The starting design is a 114-residue nanobody, modelled against a mostly helical surface of a DUF6973 domain-containing protein from Clostridia.

Target: MFVLNEQELFNQNLIKGLKAIWAGYKADTEDREKYNDSVLHNGNGDAFRHAYWNALMVKYIDYSWAYDWATAHEEGATGQPAIEKEMDLYNNMMGRTLVLGNESKSDEEIADIIQNAVRNGKMKRIVDNKLVPTNSEGEK

Starting binder: QVQLQESGGGLVQAGGSLRLSCAASGSISSDSIMGWYRQAPGKQREFVAISIEDFIFYAGSVKGRFTISRDNAKNTVYLQMNSLEPEDTAVYYCNVFDNRQSYWGQGTQVTVSA

In silico complex, binder last:
Amino acid sequence: MFVLNEQELFNQNLIKGLKAIWAGYKADTEDREKYNDSVLHNGNGDAFRHAYWNALMVKYIDYSWAYDWATAHEEGATGQPAIEKEMDLYNNMMGRTLVLGNESKSDEEIADIIQNAVRNGKMKRIVDNKLVPTNSEGEK
Amino acid sequence: QVQLQESGGGLVQAGGSLRLSCAASGSISSDSIMGWYRQAPGKQREFVAISIEDFIFYAGSVKGRFTISRDNAKNTVYLQMNSLEPEDTAVYYCNVFDNRQSYWGQGTQVTVSA
């Protein structure tokens, strides 16, 4: 489901919007291959999915569009708790950061870089309504 | 090269329905994005509805009235348009985004009279 700001961005540049949607699909697919269902919401898989999504958008579009699209997505979500938005914005930023200088690597290599960062506590997840570092819980 | 053939446009009275079809020639992947866009006179082309696998997205202005569906065996995407309004008058375009390449149909005119 698209929120209003995403619709406006999409209409401004249809090709970049399609790439962003493709990246989201790719990230969701890879996340489900790498992580158990128990960590896909607010857990390590959630962090992986958001960061990988942003990394792919930087690789295939550019940093500025990735920032705008991901931020519009998080800002437009209705009913989302503030702590989840904070987590998602942080993990989005981490994905965009980690891919810098790695844009020529394969999608699979970038996914491995992102998962290693999650495993090593470089991203955020939610435990007992608090933001805490990620770890390896739920890896397949 | 993917070629797209759209059909189903025409003239309809407000409140009526139309069903658009778009058949893609050639081989496209199952994770391609297929969708519908429209352009009204003097306006920028805008997103209407798209599908990638089980994910479906609608523009806010058509949500609840239009339904996108896809028949992967026929490489065909459909747009069922119900409760049509004069503001839906536009040329409707099919798009396939596959292997990071975008392919457009020639468009089909939909005209909704008051």

Numbering is sequential along each chain. The binder's framework residues Tyr37, Phe47 and Trp104 cover a patch around target Phe10 and Leu14. Its CDR1 Ile33 and CDR3 Phe97 meet target Leu18, while CDR2 lies along target Ile21 and Tyr25. All structures and outcomes here are computed, with no experiment behind them.

## Step 1

Problem: Do Ser32→Ala, Phe55→Arg and Phe57→Tyr in the binder enhance predicted binding?

Solution: Yes, greatly, making this the current lead. Arg55 keeps phenylalanine's contacts with target Tyr25 and Asp28 and adds a salt bridge to the aspartate. Tyr57 loses target Met1, and position 32 remains without steady contact. The charge pairing may help, but no change is tested alone.

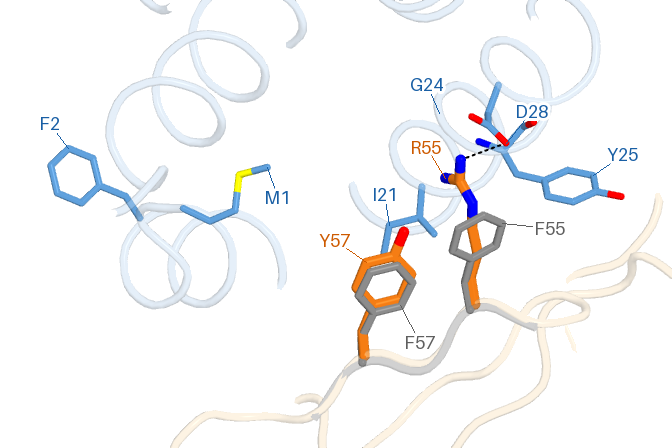
Phe55→Arg and Phe57→Tyr near target Ile21, Tyr25 and Asp28, with old side chains gray, new ones orange and target residues blue. Only one of the repeated predictions is pictured each time, with dashes for its possible hydrogen bonds; the description keeps to bonds found in a majority of the models.

## Step 2

Problem: With Arg55→Lys, Asn95→Leu and Phe97→Ile, would you expect a stronger or weaker binder?

Solution: Much weaker, by prediction. In the current lead, Arg55 pairs with target Asp28, Asn95 grazes target Leu18, and Phe97 rests on target Leu18 and Lys19. The variant cannot be placed reliably, leaving the cause open.

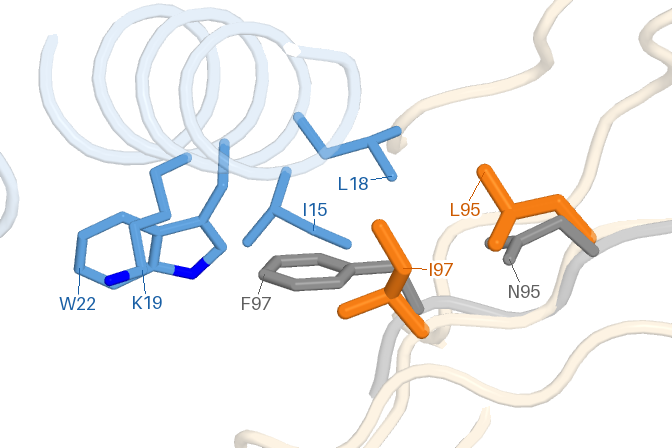
Phe97→Ile and Asn95→Leu overlaid on the earlier pose, near target Leu18 and Lys19.

## Step 3

Problem: Do Ile52→Leu, Ile56→Leu and Tyr58→Ile make the binder less effective?

Solution: No, it is predicted to be more effective and becomes the current lead. Position 52 still touches target Tyr25, and the other two CDR2 positions lack steady contacts before and after. The contacts do not explain the gain.

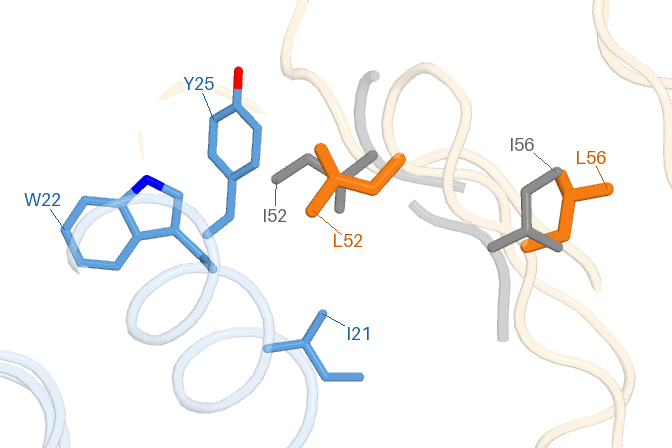
Ile52→Leu and Ile56→Leu, with target Ile21, Trp22 and Tyr25.

## Step 4

Problem: Is complex formation favoured or disfavoured by Ile33→Leu, Phe97→Leu and Arg100→Phe?

Solution: Disfavoured, in the model. Leu33 loses target Trp22, which Leu97 picks up. CDR3 position 100 extends from target Tyr60 to Lys19, Trp22 and Ala23, but binder Ile50 leaves target Phe10 and binder Tyr57 leaves target Ile21. The wider CDR3 contact apparently fails to offset the losses.

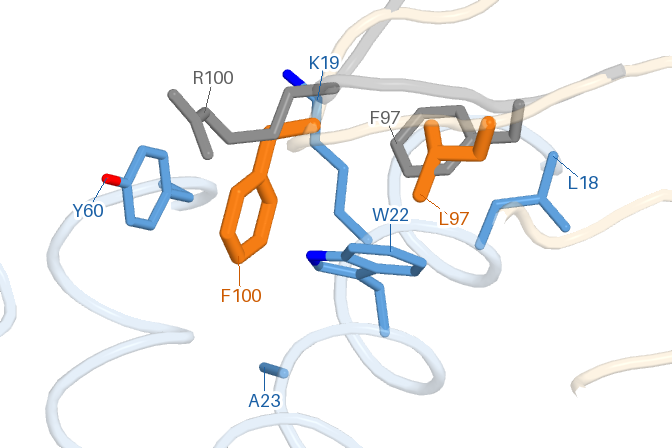
Phe97→Leu and Arg100→Phe near target Leu18, Lys19, Trp22 and Tyr60.

## Step 5

Problem: Do Ala59→His and Phe97→Tyr enhance binding?

Solution: No, predicted binding falls sharply. His59 settles against target Gln7, which alanine only brushed, but Tyr97 loses target Lys19 and binder Ile33 loses target Ile21. Tyrosine's hydroxyl may suit this largely nonpolar spot poorly, though histidine could also be responsible.

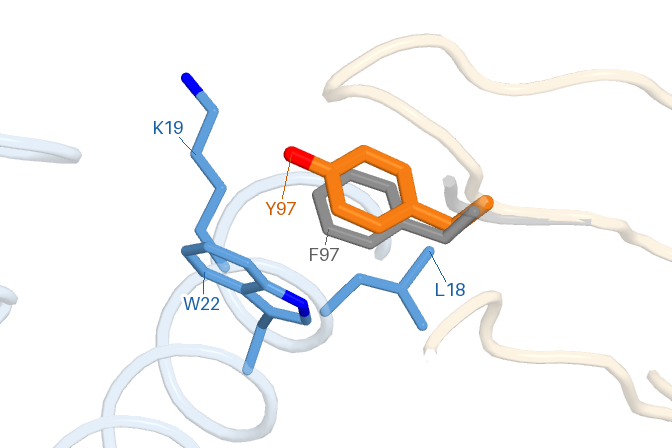
Phe97→Tyr near target Leu18, Lys19 and Trp22.

## Step 6

Problem: Would Ile33→Asp, Arg55→Phe and Ile58→Tyr give a stronger or weaker binder?

Solution: A far weaker one is predicted, with no dependable placement. Ile33 had nestled against target Leu18, Ile21 and Trp22, where burying a charge is probably costly. Phe55 also cannot form a salt bridge with target Asp28; Ile58 had no steady partner.

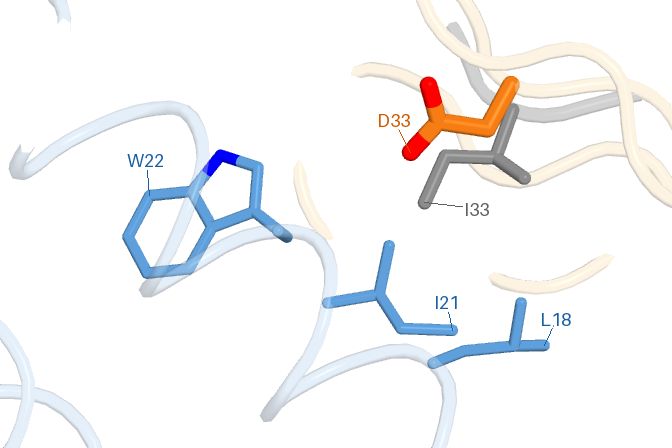
Ile33→Asp overlaid on the earlier pose, near target Leu18, Ile21 and Trp22.

## Step 7

Problem: Do Asp31→Trp and Arg55→Lys render the binder less effective?

Solution: Yes, much less, as computed. In CDR1, Trp31 touches target Tyr25 as aspartate did. Lys55 keeps the positive charge yet loses target Tyr25 and Asp28. Either that loss or tryptophan's bulk could matter.

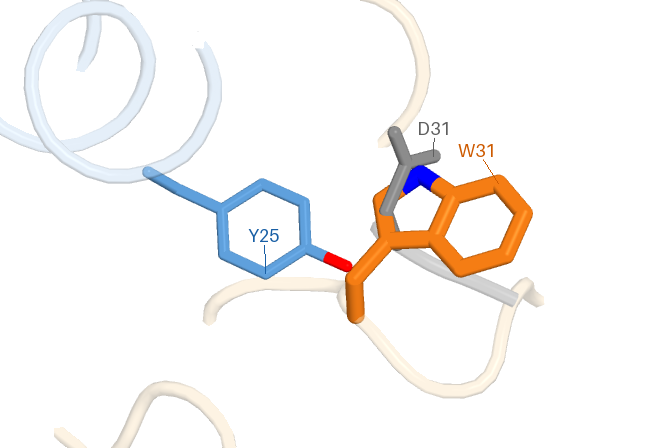
Asp31→Trp beside target Tyr25.

## Step 8

Problem: Do Glu53→Ala and Arg100→Met favour or disfavour complex formation?

Solution: They are predicted to favour it, and this becomes the current lead. Ala53 stays against target Tyr25 but gives up glutamate's hydrogen bond. Met100 keeps target Tyr60 and adds Lys19 and Trp22; a flexible, uncharged chain plausibly suits that lysine better than arginine does. Elsewhere, binder Phe47 gains target Leu4 and binder Leu56 gains target Met1.

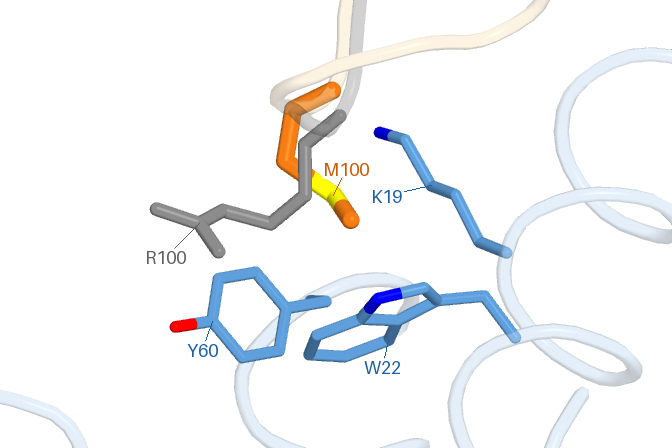
Arg100→Met near target Lys19, Trp22 and Tyr60.

## Step 9

Problem: Is binding enhanced by Arg55→Gln, Leu56→Pro and Phe97→Tyr?

Solution: No, modelled binding drops steeply. Gln55 loses target Tyr25 and Asp28, and Tyr97 again loses target Lys19. Leu56 had touched target Met1 and made a backbone hydrogen bond with target Phe2. Proline keeps neither, perhaps because it constrains the backbone and lacks an amide hydrogen.

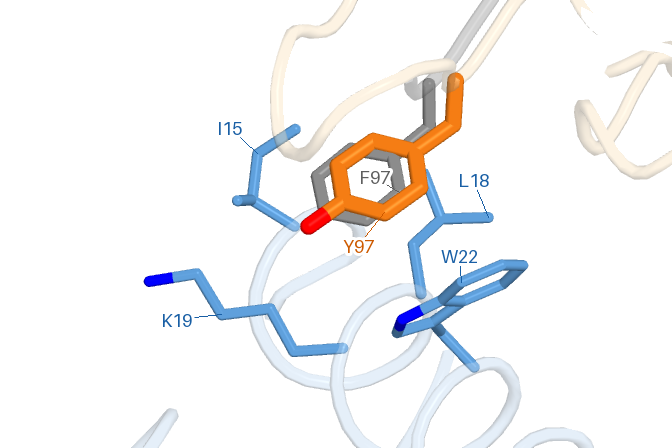
Phe97→Tyr near target Ile15, Leu18, Lys19 and Trp22.

## Step 10

Problem: With Arg55→Asp and Ile58→Tyr, would you call the binder stronger or weaker?

Solution: Neither; predicted binding is comparable, and the current lead stays. Asp55 loses target Tyr25 and Asp28, while Tyr58 keeps target Met1 but loses the backbone bond to target Phe2. Binder Asp31 and Leu52 now lean on target Trp22, possibly compensating. The salt bridge thus appears dispensable here.

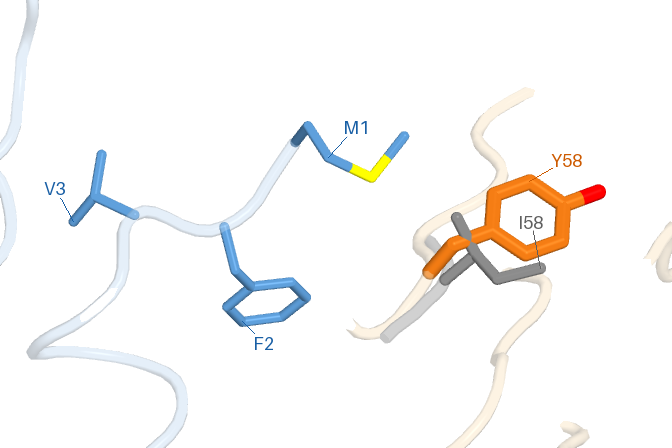
Ile58→Tyr near target Met1, Phe2 and Val3.

## Step 11

Problem: Do Leu52→Gly and Arg55→Pro make binding less effective?

Solution: Yes, according to the prediction. Both positions disengage, giving up their contacts with target Ile21, Tyr25 and Asp28. Glycine has no side chain to cover the helix, and either change could reshape CDR2.

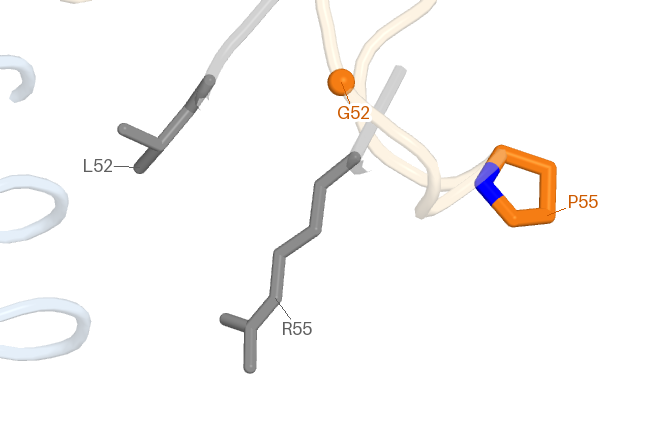
Arg55→Pro and Leu52→Gly, with the old binder overlaid on the new pose and no target residue close enough to draw.

## Step 12

Problem: Is the complex favoured or disfavoured by Asp31→Phe, Ile33→Trp and Leu52→Ile?

Solution: Strongly disfavoured in the model, which finds no trustworthy arrangement. Phenylalanine cannot reproduce a side-chain hydrogen bond from position 31 to target Trp22, and tryptophan may overcrowd Ile33's site at target Leu18, Ile21 and Trp22. Whether Ile52 could keep target Ile21 and Tyr25 is unknown.

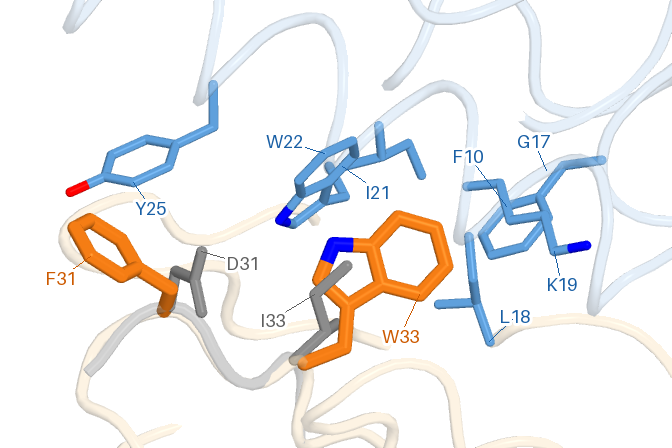
Ile33→Trp and Asp31→Phe overlaid on the earlier pose, near target Leu18, Ile21, Trp22 and Tyr25.

## Step 13

Problem: Do Asp31→Thr, Ile58→Leu and Phe97→Val enhance binding?

Solution: No, they greatly reduce predicted binding. Leu58 preserves the contacts with target Met1 and Phe2, so suspicion falls on the others. Thr31 touches target Trp22 without the hydrogen bond and loses target Tyr25, while the smaller Val97 no longer reaches target Lys19.

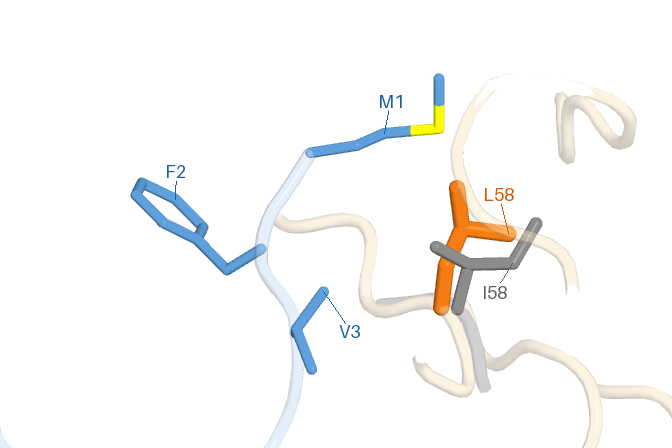
Ile58→Leu near target Met1, Phe2 and Val3.

## Step 14

Problem: Would Phe97→Arg and Ser102→Gly leave the binder stronger or weaker?

Solution: Much weaker, as modelled, and its position is uncertain. Arginine would put a positive charge where phenylalanine lay against target Leu18 and Lys19, a likely mismatch. Ser102 only skimmed target Ile15, though glycine might loosen CDR3.

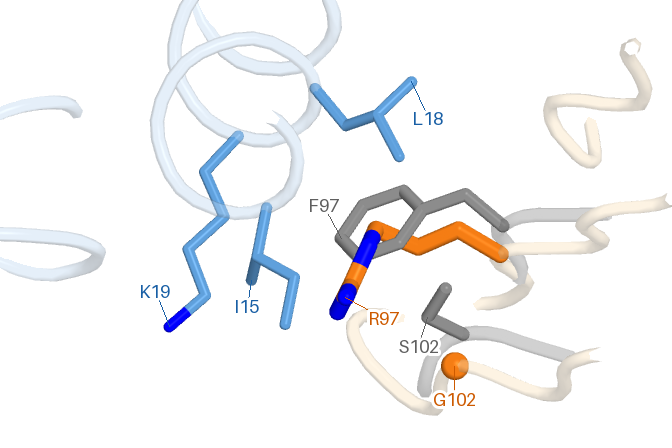
Phe97→Arg and Ser102→Gly overlaid on the earlier pose, near target Ile15, Leu18 and Lys19.

## Step 15

Problem: Do Leu52→Asp and Tyr57→Leu render the binder less effective?

Solution: Yes, predicted binding is far poorer. Asp52 loses target Ile21 and scarcely reaches target Tyr25, which binder Ala53 and Arg55 also leave. Leu57 drops tyrosine's contacts with target Phe2 and Leu4. Lost nonpolar packing at both patches is a plausible cause.

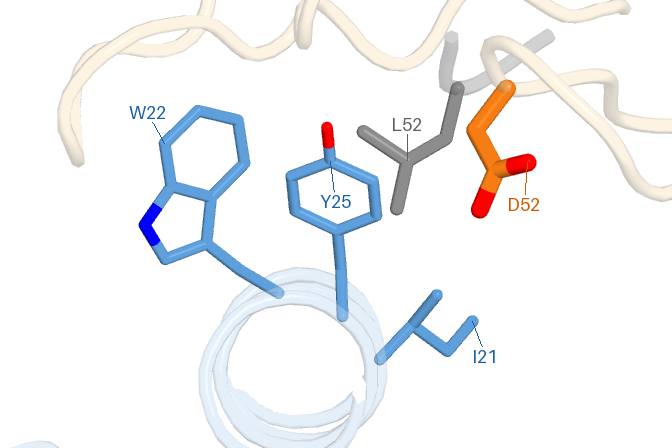
Leu52→Asp near target Ile21, Trp22 and Tyr25.

## The resulting design

The best design combines steps 1, 3 and 8. Its interface is confidently modelled, and it is predicted to bind far better than the start.

Final binder: QVQLQESGGGLVQAGGSLRLSCAASGSISSDAIMGWYRQAPGKQREFVAISLADRLYIAGSVKGRFTISRDNAKNTVYLQMNSLEPEDTAVYYCNVFDNMQSYWGQGTQVTVSA

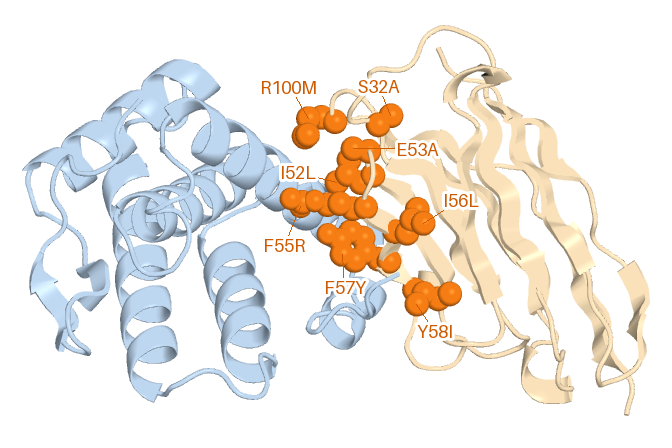
The final complex, with the target pale blue, the binder pale orange and side chains that differ from the start as orange spheres.

## What this target wants

The predictions favour nonpolar cover for the target helix running through Leu18, Lys19, Ile21, Trp22 and Tyr25. The binder supplies medium aliphatic side chains at 33 and 52, phenylalanine at 97 and flexible methionine at 100, while its framework covers target Phe10 and Leu14. Binder residues 56 to 58 hold the target's N-terminus through backbone hydrogen bonds and packing, with an aromatic ring at 57. Among polar contacts, binder Asp31 hydrogen-bonds to target Trp22, and binder Arg55 pairs with target Asp28, although a comparable variant lacks that pair.

The predictions argue against charge at binder positions 33, 52 or 97, large aromatics at 31 or 33, glycine at 52 and proline at 55 or 56. Every variant replacing Ile33 or Phe97 fares worse. Because changes always come in groups, each of these preferences remains an inference.